Designing an antibody Fv against an Akkermansiaceae protein

The target is Plancto ver chp, a verruc/plancto-restricted protein from Akkermansiaceae. Its modelled binding site is largely helical and combines a hydrophobic patch with charged side chains.

Target sequence: MEFANCFEDGVELACRKDPRFKADAYDFLRKAMDVATERYACSRSNKHLSAEELYIGCCAHALEEYGPLAKLVLQSWGVRSSEDVGCLVYNLIEVGIFGKQKGDSQDEFAGLPSMEKILDEPYCPEEQDGCRAQG

Starting Fv: VH: EVQLLESGGGLVQPGGSLRLSCAASGLTSLLYIDTWVRQAPGKGLEWVSGIDQFLGKTYYADSVKGRFTISRDNSKNTLYLQMNSLRAEDTAVYYCAKQSLLFLEFEYWGQGTLVTVSS VL: DIQMTQSPSSLSASVGDRVTITCRSSQGIKNNLAWYQQKPEKAPQSLIYATSKLKSGVPSRFSGSGSGTDFTLTISNLQPEDFATYYCQQGRDIPATFGGGTKVEIK

This is the structural model for those sequences.
Amino acid sequence: MEFANCFEDGVELACRKDPRFKADAYDFLRKAMDVATERYACSRSNKHLSAEELYIGCCAHALEEYGPLAKLVLQSWGVRSSEDVGCLVYNLIEVGIFGKQKGDSQDEFAGLPSMEKILDEPYCPEEQDGCRAQG
Amino acid sequence: EVQLLESGGGLVQPGGSLRLSCAASGLTSLLYIDTWVRQAPGKGLEWVSGIDQFLGKTYYADSVKGRFTISRDNSKNTLYLQMNSLRAEDTAVYYCAKQSLLFLEFEYWGQGTLVTVSS
Amino acid sequence: DIQMTQSPSSLSASVGDRVTITCRSSQGIKNNLAWYQQKPEKAPQSLIYATSKLKSGVPSRFSGSGSGTDFTLTISNLQPEDFATYYCQQGRDIPATFGGGTKVEIK
């Protein structure tokens, strides 16, 4: 059986099917979806997030949690791009954890602003003597 | 180097209309919400309206919904606020500001333009 | 909407003092809190974002702390240019909301 009954089992199955991503990436995605939902969807009757909304939520959550190390932390889990976020979402759809709405496509995560640029931009050219406070 | 310059404020009678403009320069990122924040004389800051360039969504405070319309002209890098059916309680200094999409703080502010609604 | 409550609404202090301003949100906002300084007849200026991160050019005598619903701005060694009104702002939800402000006056 390739369907899961709870999030933790779904993540385990997703990791077996797609070894690019660690379990930590999916835990991160779940928290990032909460951030995006609170920000963009909480007042809507339809709680569906667009790819753009989820992606900005991911970047904001990463910066909030990991600061200047956000890019490196996500990369350690296999997440380097908006397309990788899309892969995480669709891996969880495949195992039955997330639902898909009519008209949704994984391609919606293509062509979004560079994750590297977004995660580096707040800290670029800060002159601070060897200290990076976030990690 | 980022500059925001408001214009279009003035004296207007209740029920009248006014259009505010905010010309931006020095900022090329689309990771901001373009925002109007107002301050009545002697009072605090009140968020009025925002437009999210990345998502193309608009937001309004309940106190102005249906009367005010926010818009942008991307070719001029200019933000607008069309204010209709103005009331005395709309009297304020109106600031344009850039709100970060990532941290949601207001990173850049204009100098403000005064709108006075008085008979 | 998330309501922001600042206290005190005003305070008097002398140059050199340490002052503390508090801000409370009506629901959890994690670390999504910013602080602004506004001098008379001027636009607000960013001081702090993400609760404790100082904007470039802001003196280190300004510091922010807190999490969840309770937040604090501290000004150590108050200087003449620090007499101003301070606002907190939640950056958790859109639209953002501001506290009512705290006026810091010379004693």

Binder residues are marked HC (heavy chain) or LC (light chain), and unmarked residues are the target's. Numbering is sequential along each chain. Every structure and effect on binding here is computed, not measured.

Initially, the HC loops cover I56, L63, P113, I118 and P122, while the LC loops meet E38, R39 and E64. Each step edits the working design, the best so far.

1. HC Y59F removes the hydroxyl from a CDR-H2 tyrosine that grazes Y40. Predicted binding is about the same, so the working design stands. The pose shifts and the phenylalanine finds no steady partner, suggesting that the hydroxyl contributes little.

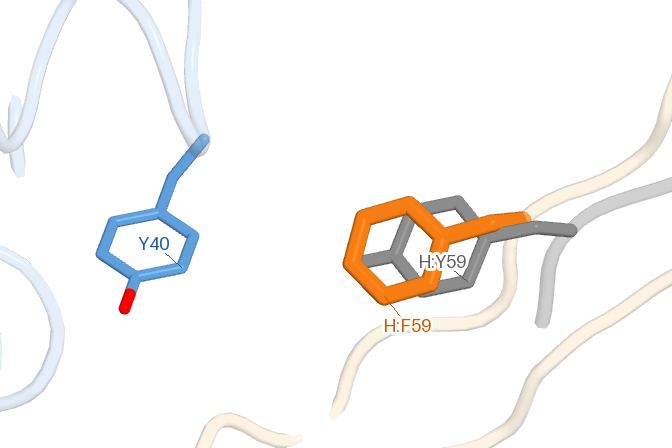
HC Y59F near Y40, with the old side chain gray, the new one orange and target residues blue. In every panel, a dashed line is a polar contact in that particular model; only those that persist from model to model count as bonds in the text.

2. HC L31V shortens a CDR-H1 leucine that rests against I118. The edit is expected to reduce affinity and is dropped. The variant cannot be placed reliably, so its contacts are unknown, but valine may be too short to reach I118.

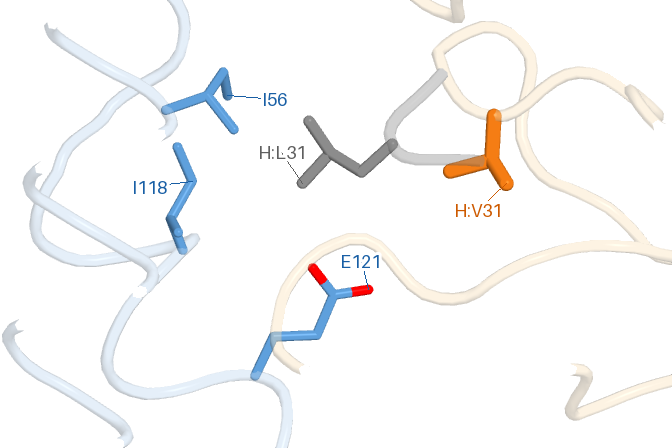
HC L31V laid onto the earlier pose, with I56, I118 and E121.

3. LC D93N neutralizes a CDR-L3 aspartate in light contact with E38 and R39. This is computed to be favorable and joins the working design. In a shifted pose, the asparagine lies against R39 and LC R92 packs against E38. Removing a negative charge near E38 probably eases the loop's approach.

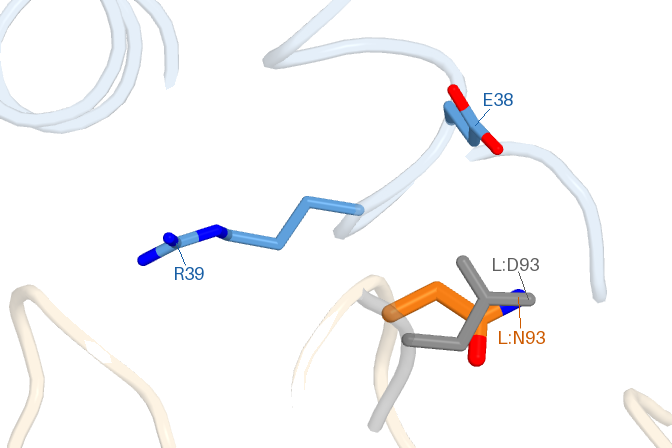
LC D93N beside E38 and R39.

4. HC L102I + LC N31S + LC N93G alters three loops. The CDR-H3 leucine contacts L63 and I118 and hydrogen-bonds to R39 through its backbone, LC N31 brushes E64, and LC N93 rests on R39. Expected affinity hardly moves, and none is kept. Isoleucine preserves the contacts and adds A60, serine still brushes E64, and glycine only skims E38 and R39. Gains and losses may cancel.

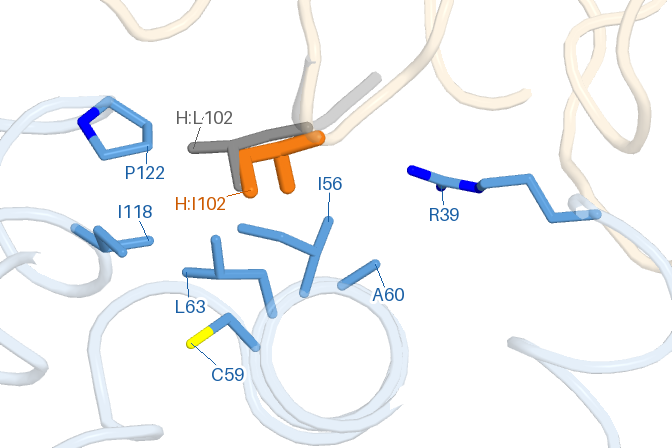
HC L102I among R39, A60, L63 and I118.

5. LC K53R replaces a CDR-L2 lysine that has no regular partner. By the model, the variant is about as likely to bind, so lysine stays. Arginine packs against Y123 and hydrogen-bonds to it, a reminder that an added contact need not help.

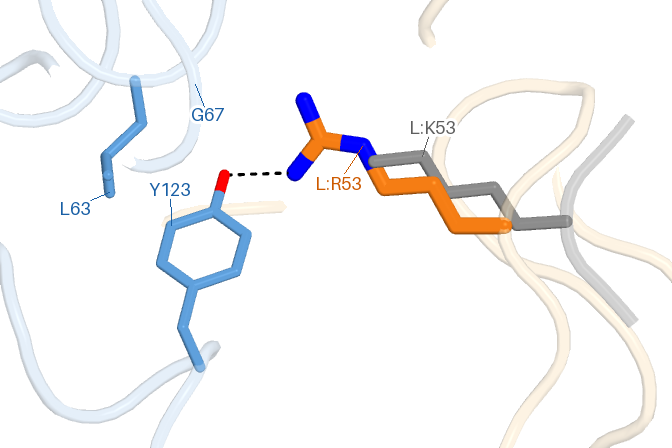
LC K53R with L63, G67 and Y123.

6. LC P95F replaces a CDR-L3 proline that makes no lasting target contact. The edit is predicted to boost binding and is carried forward. Phenylalanine only grazes Y40 and S43, but the pose shifts: HC L31 gains E121 and HC D52 meets the like-charged E52, while HC F54 loses I56 and HC L55 loses Y40 and E53. These mixed changes do not explain the gain, which might come from freeing the loop's backbone.

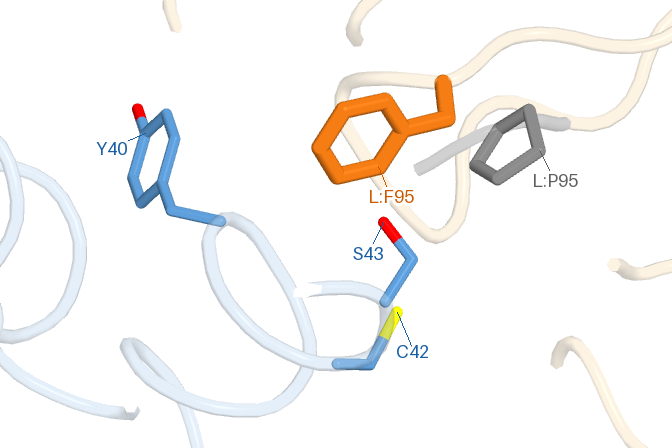
LC P95F near Y40, C42 and S43.

7. HC Y32N shrinks a CDR-H1 tyrosine with no steady hold on the target. The change is computed to be roughly neutral and is set aside. Asparagine is equally unengaged, and the shifted pose seems merely to trade contacts, with HC L31 exchanging E121 for I56.

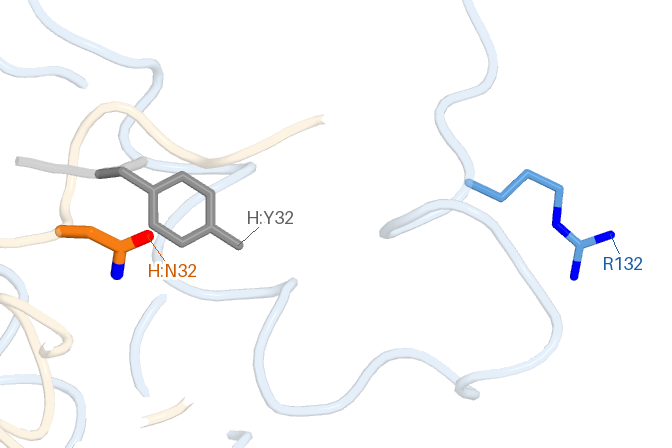
HC Y32N shown with R132.

8. HC S100T adds a methyl group to a CDR-H3 serine that lacks a stable contact. Little change in affinity is expected, and serine remains. Threonine also finds no partner, perhaps because both side chains are short.

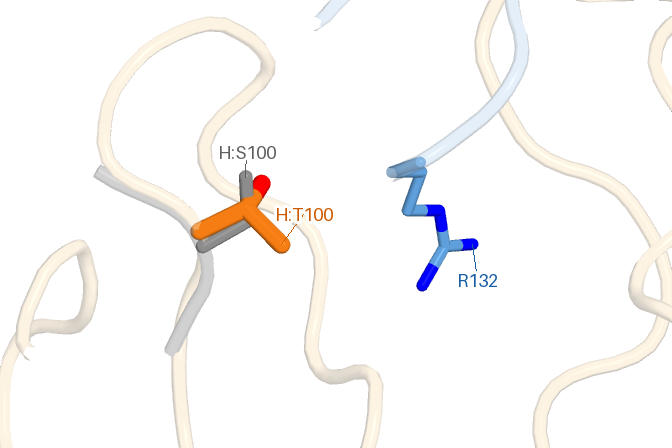
HC S100T shown with R132.

9. LC N93K puts a positive charge where asparagine lies against R39. It is predicted to diminish binding and is discarded. Lysine leans on E38 and C42 instead, without forming a salt bridge. Since aspartate also trails asparagine, and glycine is tolerated alongside other edits, this position seems to prefer a compact, uncharged residue.

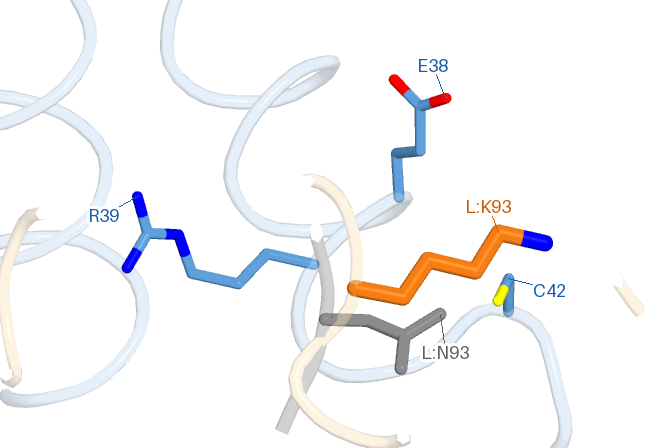
LC N93K with E38, R39 and C42.

10. HC S29N + HC D52Y + HC L55Q changes a serine that skims E121, an aspartate against E52, and a leucine touching E52 and L112. The model makes this variant less likely to bind, so it is dropped. All three gain hydrogen bonds: asparagine to E121, tyrosine to Y40 and glutamine to the E108 backbone. These may not repay the cost of stripping water from polar groups, though no single edit can be blamed.

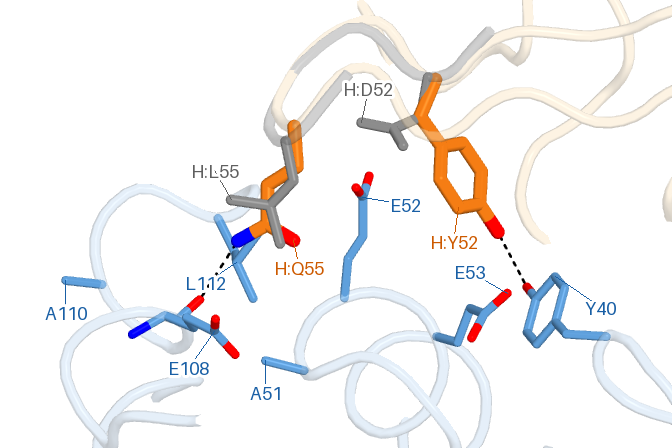
HC L55Q + HC D52Y with Y40, E52, E108 and L112.

11. HC S29E + HC L101G changes the same serine near E121 and a CDR-H3 leucine that contacts I56 and bonds to R39 through its backbone. The pair is computed to be unfavorable and is not kept. As the pose shifts, glutamate forms a salt bridge with K117, while glycine keeps the backbone bond but loses I56. Lost packing and a floppier loop may outweigh the ion pair, but neither edit is tested alone.

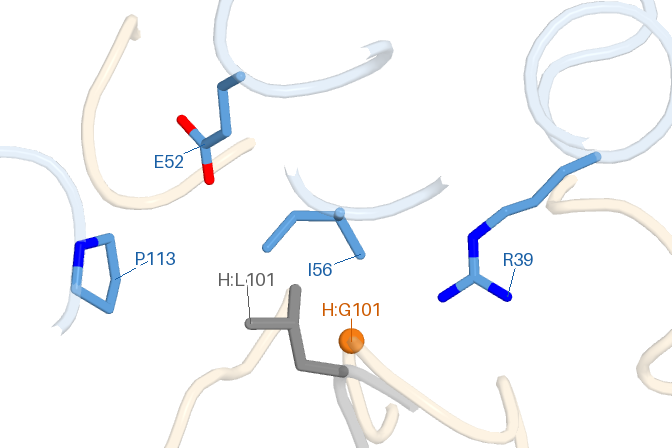
HC L101G with R39, E52, I56 and P113.

12. LC R92L + LC I94V edits CDR-L3, where arginine forms salt bridges with E38 and E64, and isoleucine touches Y40 and bonds backbone to backbone with R39. Together they are expected to enhance affinity, and both enter the working design. Leucine packs against E38, and valine keeps the isoleucine's contacts. A shift in pose returns HC F54 to I56 and HC L55 to Y40 and E53, and separates HC D52 from E52. Better packing and less repulsion plausibly outweigh the lost salt bridges.

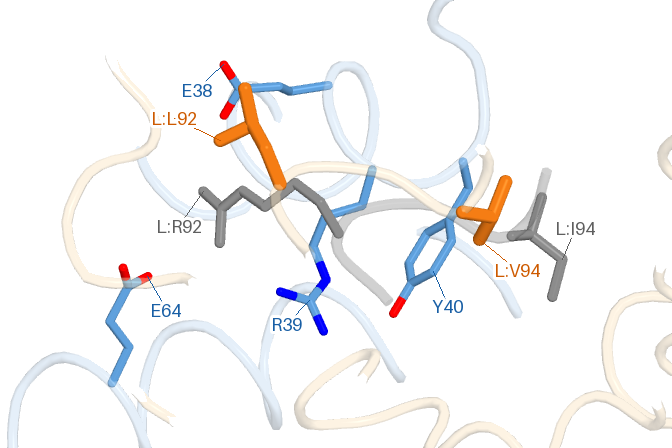
LC R92L + LC I94V with E38, R39, Y40 and E64.

13. HC L55P replaces the CDR-H2 leucine now lying on Y40, E52 and E53. Predicted binding diminishes sharply, and leucine stays. Proline only brushes S50, and in the altered pose HC F54 loses I56 and P113. Its short reach and constrained backbone probably disrupt both positions at once.

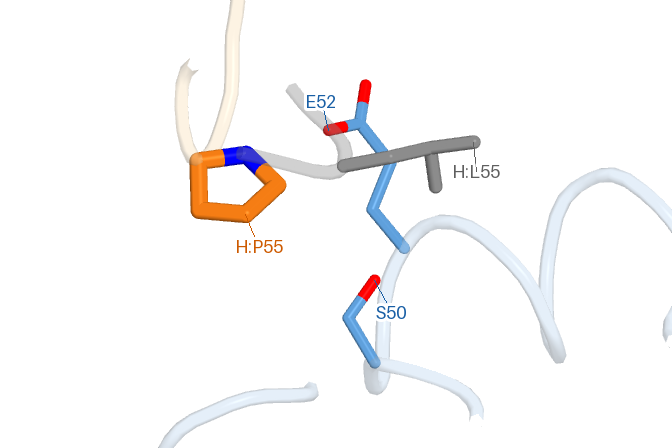
HC L55P with S50 and E52, the old binder laid onto the new pose.

14. HC S29N + HC Y59D changes a serine that now lacks a steady partner and the tyrosine grazing Y40. Reduced affinity is expected, so neither is retained. Neither new residue engages the target, but the pose moves, undoing the HC packing regained in step 12 and returning HC D52 toward E52. Extra negative charge may suit this acidic region poorly, although the cause is not isolated.

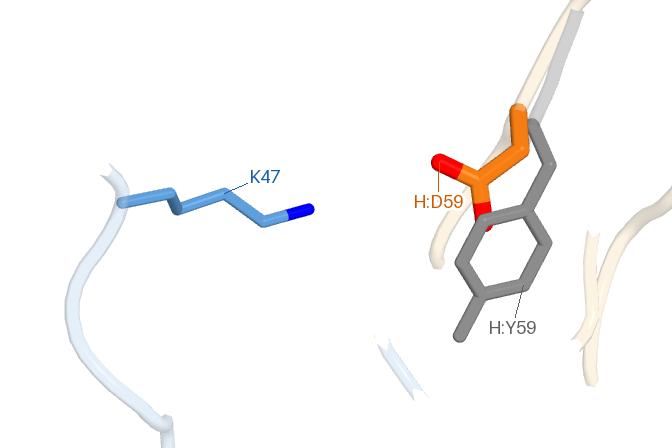
HC Y59D with K47, the old binder laid onto the new pose.

15. HC S100H + LC K30R + LC N31T changes the unengaged CDR-H3 serine, a CDR-L1 lysine paired with E38 and E64, and the asparagine brushing E64. By the model, this variant is more likely to bind, and it becomes the working design. In a shifted pose, histidine hydrogen-bonds to E121 and lies against R132, while both LC positions keep their contacts. HC L31 also gains E121, and HC L101 gains I56. Histidine may reach where serine and threonine cannot, but the three edits share the credit.

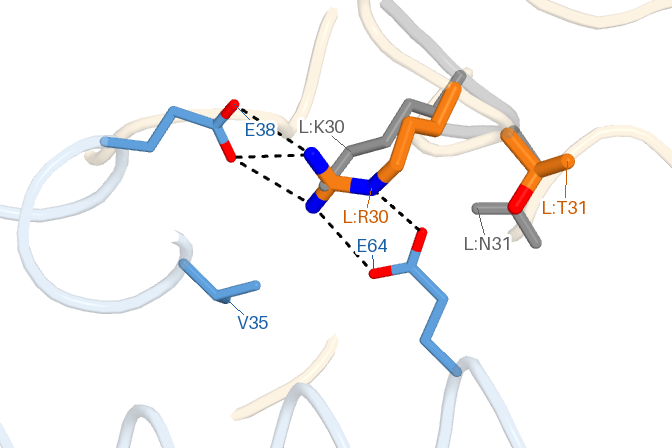
LC K30R + LC N31T with V35, E38 and E64.

16. HC E107W replaces a CDR-H3 glutamate that forms a salt bridge with R132. Predicted binding is essentially unchanged, and glutamate stays. Tryptophan only skims P122. The bridge may be dispensable because HC E105 also pairs with R132 in the working design.

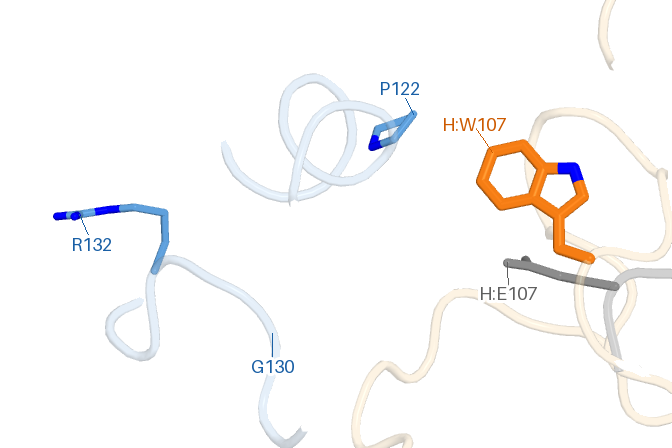
HC E107W with P122, G130 and R132.

The best design comes from step 15 and carries HC S100H + LC K30R + LC N31T + LC R92L + LC D93N + LC I94V + LC P95F. By the model, it is far more likely to bind than the starting Fv, and its interface is predicted with confidence.

Final Fv: VH: EVQLLESGGGLVQPGGSLRLSCAASGLTSLLYIDTWVRQAPGKGLEWVSGIDQFLGKTYYADSVKGRFTISRDNSKNTLYLQMNSLRAEDTAVYYCAKQHLLFLEFEYWGQGTLVTVSS VL: DIQMTQSPSSLSASVGDRVTITCRSSQGIRTNLAWYQQKPEKAPQSLIYATSKLKSGVPSRFSGSGSGTDFTLTISNLQPEDFATYYCQQGLNVFATFGGGTKVEIK

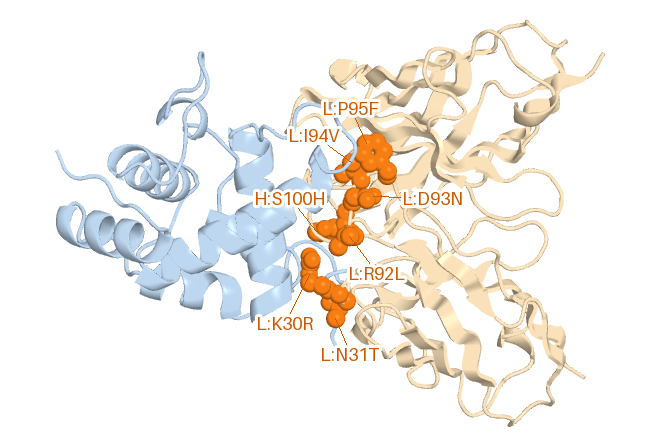
The final complex, with the target pale blue, the binder pale orange and side chains that differ from the start as orange spheres.

For this target, the predictions favor a hydrophobic center built from side chains with enough reach. HC L101, HC L102 and HC F103 cover I56, L63, I118 and P122, supported by HC L31 on I118, HC F54 on P113, and HC L55 on Y40, E52 and E53. The backbones of HC L101, HC L102 and LC V94 hydrogen-bond to R39.

Around that center, they favor uncharged CDR-L3 residues along E38 to Y40: asparagine at LC 93, phenylalanine over proline at LC 95, and the aliphatic pair LC L92 and LC V94. The favored design also keeps a positive charge at LC 30 for E38 and E64, and places histidine at HC 100 against E121 and R132.

The predictions argue against proline at HC 55 above all, and against valine at HC 31 or a charge at LC 93. The combined edits also caution against giving up the leucines at HC 55 and HC 101, even when new hydrogen bonds or salt bridges appear.